Q: The target is a four helix bundle protein from Bacteroidota, or possibly one domain of it: MRDYKKLDVWKKSHELNMFIKKEIATKFPKEERFELTSQLTRASLSIPLNIVEGCGRFTDKDFAHFIDTALGSTNEIDYCCLCASELNYISEE

The starting binder is: MKNEELKERLAKILKKYEKKWEKIFKKIANKDYDPDIKIEALRFFTQYVKMLIKYAKFRAREEDE

A: All structures and effects here are computed predictions, and none has been confirmed by experiment.

Q: What does A56Y do? In the binder's second helix, A56 only grazes the target's V9 and F63.

A: It is predicted to weaken binding, so the starting design remains the baseline. The mutant cannot be placed reliably on the target. Tyrosine may lack room in this particular arrangement.

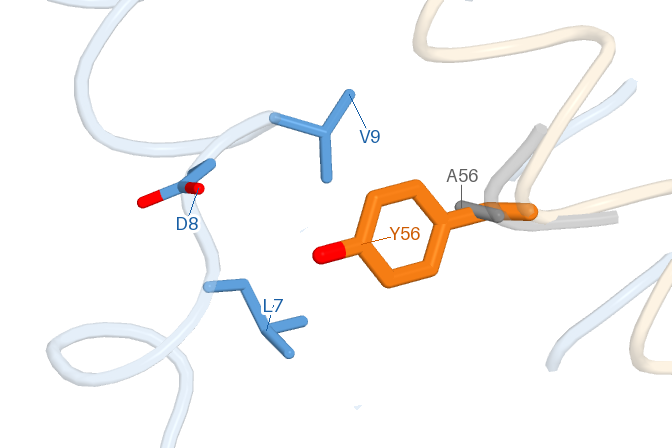
A56Y beside target L7, D8 and V9, with the old side chain gray, the new one orange and target residues blue. Each close-up shows one of several predicted models, with close polar atoms joined by dashes; a bond that most other predictions lack is treated as absent in the text.

Q: What about E18A, D36R, F45D and L52M together? E18 and D36 sit near like charges on the target, D8 and E92. F45 rests on target F19, and L52 on D8, V9 and K12.

A: The mutant is computed to be strongly unfavorable and is dropped. Its pose is uncertain. Putting a charge against F19 could be costly, but no edit is isolated.

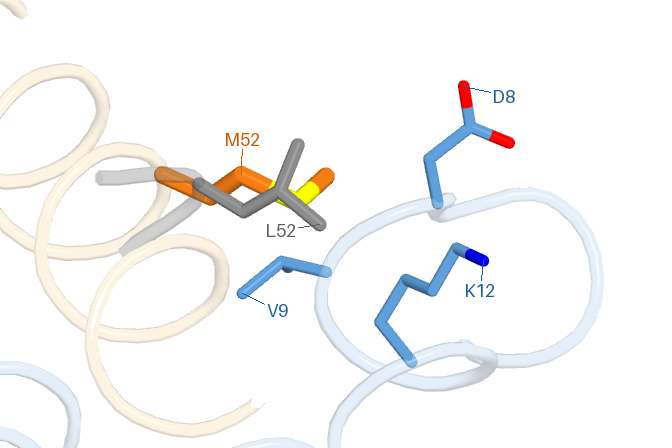
L52M with target D8, V9 and K12.

Q: And W21A, K38L, L52M and E63A? W21 covers target K12, E15 and L16, hydrogen bonding to E15. K38 and E63 form salt bridges with target E23 and R2, but lie near the like-charged K27 and D60. L52 is as before.

A: The modelled interface deteriorates, and the baseline stays. Without a dependable pose, contacts cannot show which edit is responsible.

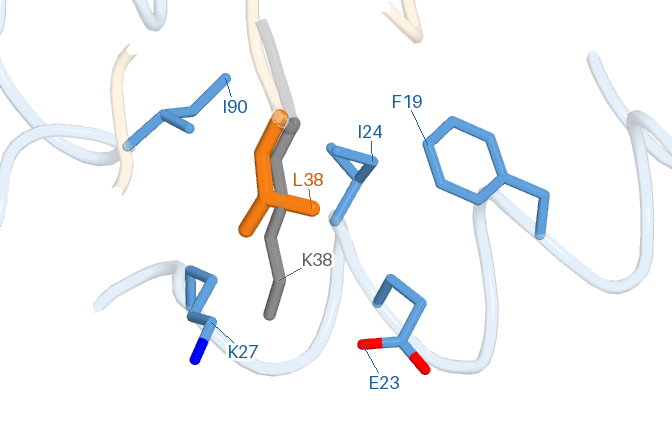
K38L with target F19, E23, I24, K27 and I90.

Q: How does K38L fare alone, replacing that lysine between target E23 and K27?

A: It is predicted to be beneficial and joins the baseline. Leucine lies against target F19. Nonpolar contact and relief from K27's repulsion probably outweigh the lost salt bridge.

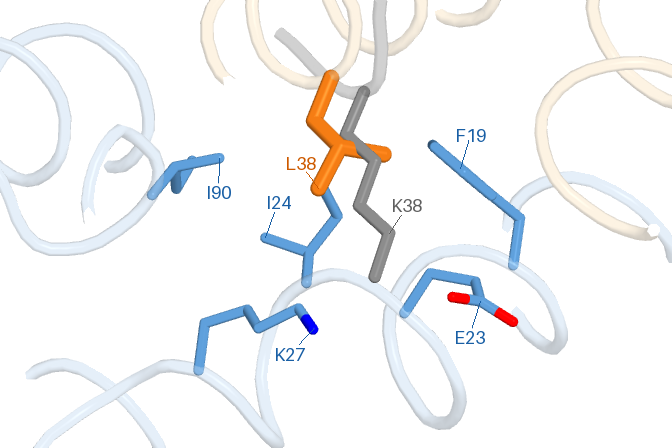
K38L among target F19, E23, I24, K27 and I90.

Q: Binder L52 now touches target V9 and K12. What comes of L52F?

A: It is predicted to weaken binding greatly, so leucine stays. No credible pose emerges. A rigid ring may be too bulky for this spot.

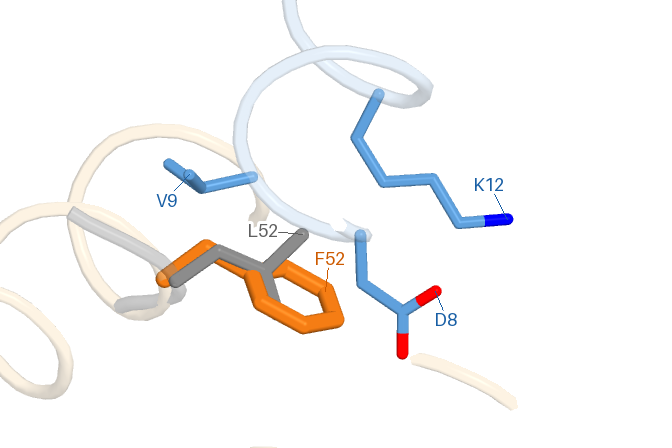
L52F with target D8, V9 and K12.

Q: Consider Y33F, T46N, V49T and K50R. Loop residue Y33 brushes target E23. T46 meets T74 and I77, while V49 meets K12, S13 and L16. K50 touches L71, hydrogen bonds to N75 and pairs with D78.

A: The combination is predicted to be highly deleterious and is discarded. The pose is unresolved. Greater polarity at binder positions 46 and 49 may suit their partly nonpolar surroundings poorly, though the edits cannot be separated.

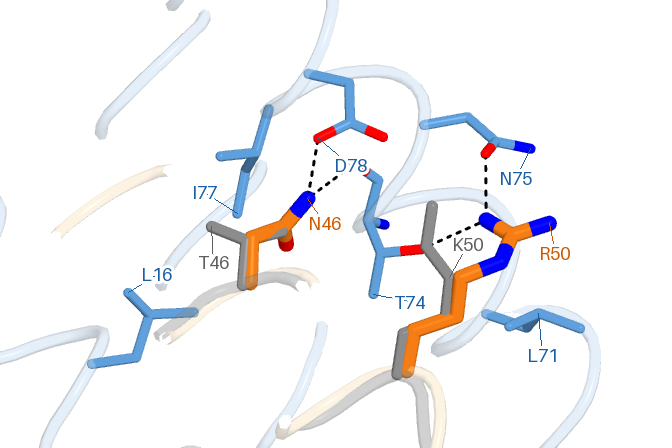
K50R and T46N with target L16, L71, T74, N75, I77 and D78.

Q: What happens with Y48N, where the tyrosine leans on target K12?

A: This is computed to be unfavorable, and the baseline holds. The binder's placement becomes uncertain. Asparagine probably cannot cover the lysine's long hydrocarbon stretch as a ring can.

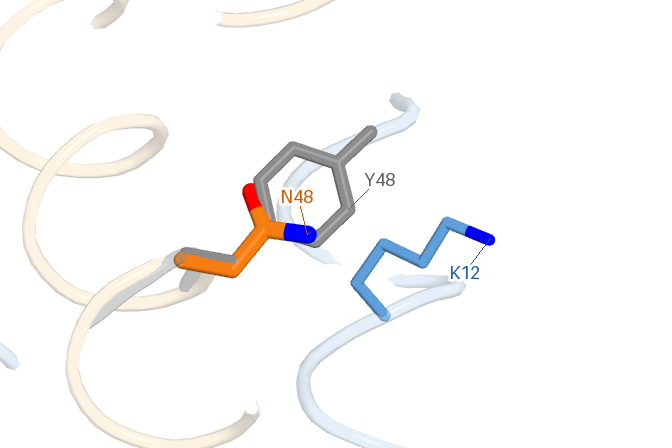
Y48N with target K12.

Q: What of E18F, W21K, K50Y and E63I? E18 skims target K12, and E63 is near D60. W21 still covers K12, E15 and L16, and K50 still reaches L71, N75 and D78.

A: The modelled interface deteriorates sharply, so none is kept. There is no trustworthy pose. Losing the salt bridge to D78 and putting lysine near target K12 are both possible causes.

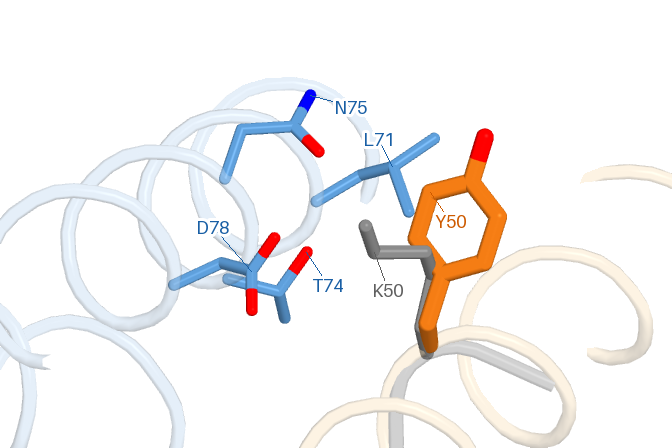
K50Y with target L71, T74, N75 and D78.

Q: Binder I53 sits among target V9, I67, A70 and L71. What does I53L do?

A: It is predicted to strengthen binding and is carried forward. Leucine keeps those neighbors and also reaches target I51, perhaps because branching farther from the backbone fits this hydrophobic pocket better. Binder A56 settles against F63 and D36 hydrogen bonds to E93's backbone, while K50 leaves L71.

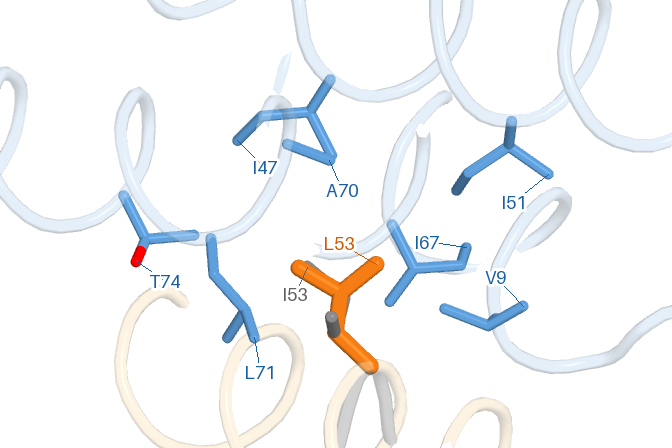
I53L with target V9, I47, I51, I67, A70, L71 and T74.

Q: How about W21A, T46V, R61L and D64A? W21 hydrogen bonds to target E15, and T46 touches I77. R61 has no consistent partner, and D64 presses against the like-charged target D60.

A: The mutant is predicted to be neutral and is not adopted. Binder A21 loses contact, V46 meets target L16, L61 meets target A64, and the new alanine at 64 grazes D60 and K61. Gains and losses may cancel.

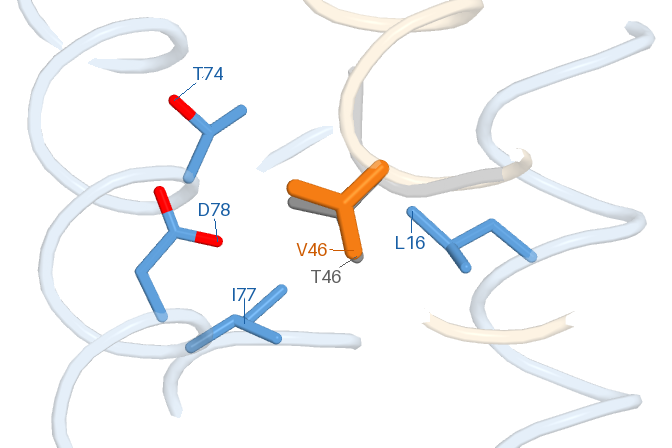
T46V with target L16, T74, I77 and D78.

Q: And D64A alone, removing that acid beside target D60?

A: Predicted binding is essentially unchanged, as is the baseline. Alanine only brushes D60. Repulsion near the binder's end apparently costs little.

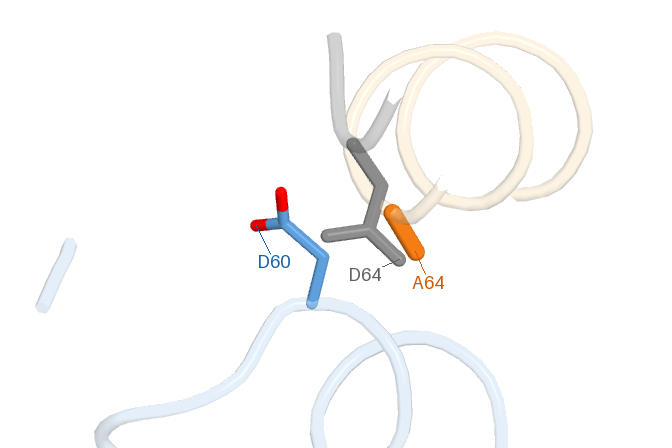
D64A with target D60.

Q: What does L52V do to the leucine lying against target V9 and K12?

A: It is predicted to be deleterious and is set aside. Valine keeps V9 but loses K12, and binder A56 moves from F63 to V9. Together with L52F, this suggests the site needs reach without a ring's bulk.

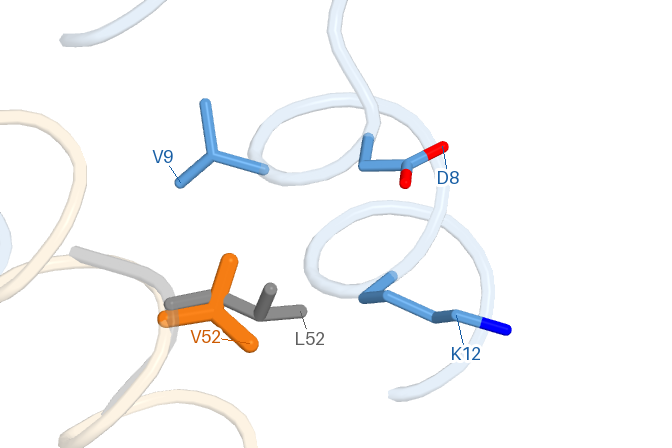
L52V with target D8, V9 and K12.

Q: Binder Y33 now hydrogen bonds to target E23. What follows from Y33G?

A: The computed effect is neutral, and tyrosine stays. Glycine makes no lasting contact, so that hydrogen bond seems dispensable, perhaps because water can replace it.

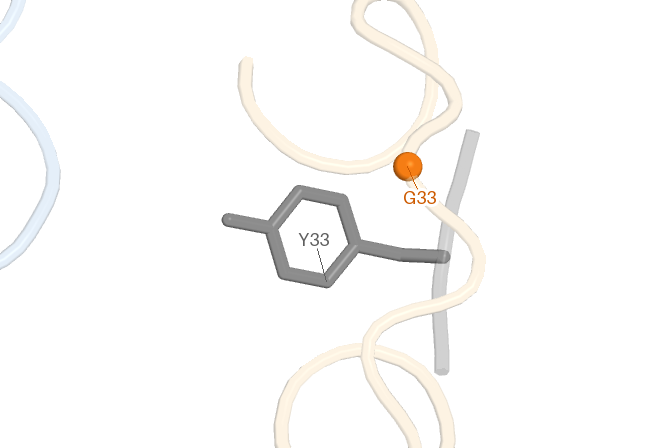
Y33G, with the old binder laid onto the new pose and no target residue near enough to draw.

Q: What about D34N, P35G, D36K and A56Y? Loop residue D34 has no regular partner, and P35 skims target S91. D36 touches E93 and hydrogen bonds to its backbone, while A56 rests on F63.

A: The modelled interface improves, and this becomes the baseline. Y56 contacts target L7, D8, V9 and F63, hydrogen bonding to D8. N34 meets E93, G35 and K36 lightly touch S91 and E92, and binder K31 pairs with E23.

Shedding acids near the target's acidic end may help. A56Y alone was unfavorable in the starting design, so its value may depend on context, and no single edit can take the credit.

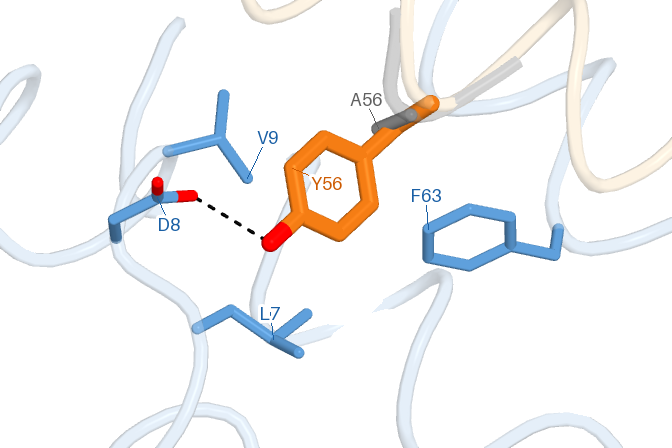
A56Y with target L7, D8, V9 and F63.

Q: How do K31R, N34S, L38F and L53I fare? K31 pairs with target E23, N34 touches E93 and L38 touches F19. L53 fills the pocket of V9, I51, I67, A70 and L71.

A: They are computed to be very unfavorable and are dropped. The pose is unreliable. Replacing both leucines that helped individually is a plausible cause, though not an isolated one.

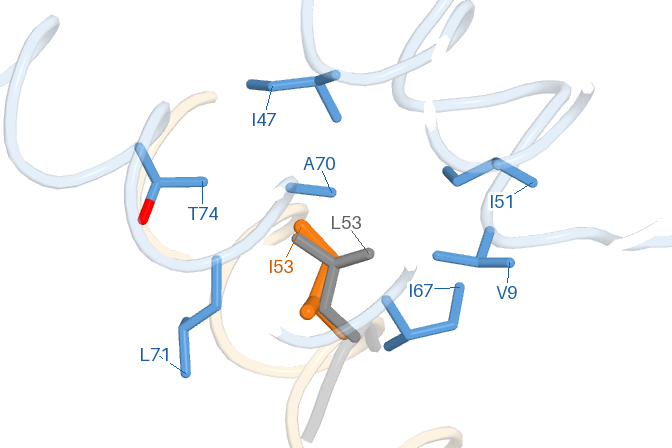
L53I with target V9, I47, I51, I67, A70, L71 and T74.

Q: Binder I39 lies against target I90. What does I39M change?

A: It is predicted to be neutral, so isoleucine remains. Methionine also touches I90, suggesting either nonpolar chain serves. Elsewhere, binder F45 picks up target K12 and E15 as W21 loses them.

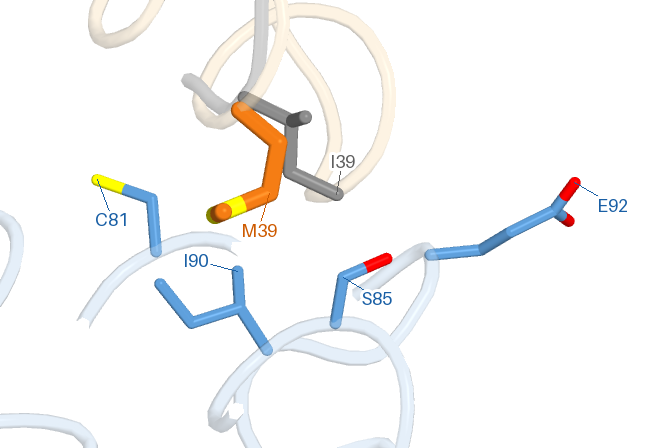
I39M with target C81, S85, I90 and E92.

Q: And K23D, at a position in the binder's first helix with no persistent target contact?

A: The modelled interface is about the same, and the baseline is retained. Aspartate finds no partner either, which probably explains why reversing the charge matters little.

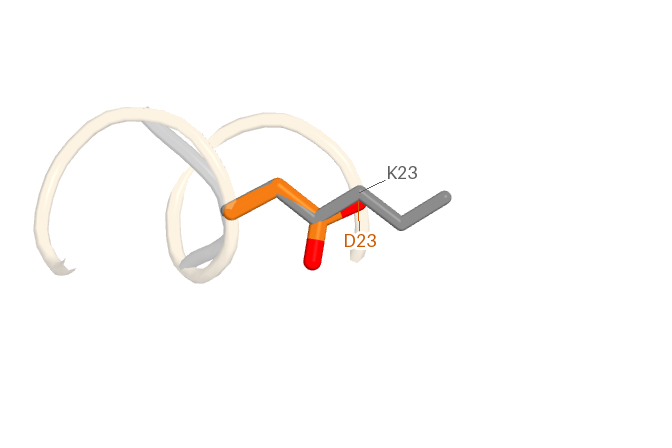
K23D, with no target residue close enough to draw.

Q: What comes of I13Q, L52M and E63A? Binder I13 has no stable target contact, L52 touches target D8, V9 and K12, and E63 sits near the like-charged D60.

A: Together they are predicted to strengthen binding, and they are kept. The pose shifts, with M52 meeting target V9, F63 and I67, while Q13 and A63 stay clear. Binder F25 gains F19, and W21 loses E15.

Flexible methionine may reach this nonpolar patch more easily, and repulsion from D60 may ease. Neither is isolated, and L52M and E63A also appeared in an earlier unfavorable mutant.

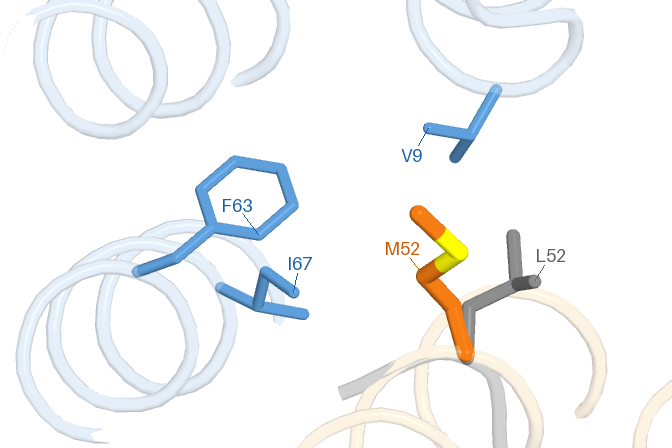
L52M with target V9, F63 and I67, the old binder laid onto the new pose.

Q: Which design is best overall?

A: That mutant, which has a confident modelled interface and is predicted to bind far better than the start. It carries I13Q, D34N, P35G, D36K, K38L, L52M, I53L, A56Y and E63A: MKNEELKERLAKQLKKYEKKWEKIFKKIANKDYNGKILIEALRFFTQYVKMMLKYYKFRAREADE

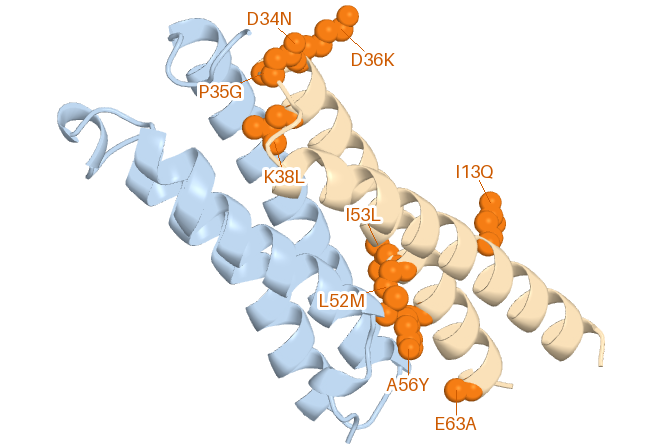
The final complex, with the target pale blue, the binder pale orange and side chains that differ from the start as orange spheres.

Q: What does this target want from a binder?

A: The predictions favor a largely nonpolar face on the binder's second helix. Leucines at 38 and 53 have the clearest support. In the final pose, L38, I39 and L42 gather around target C81, and F45 covers L16 and I47. M52, L53 and Y56 share the patch around I67, and Y48 lies on V9 and K12.

Salt bridges flank this face, pairing binder K15, E22, K31, R43 and R59 with target D8, K12, E23, D78 and D60, respectively, though their individual worth is untested.

The predictions disfavor lysine at binder position 38, asparagine at 48, and valine or phenylalanine at 52. Positions 23, 33 and 64 tolerate the edits tried, while methionine at 52 and tyrosine at 56 are favored only in combination with other edits.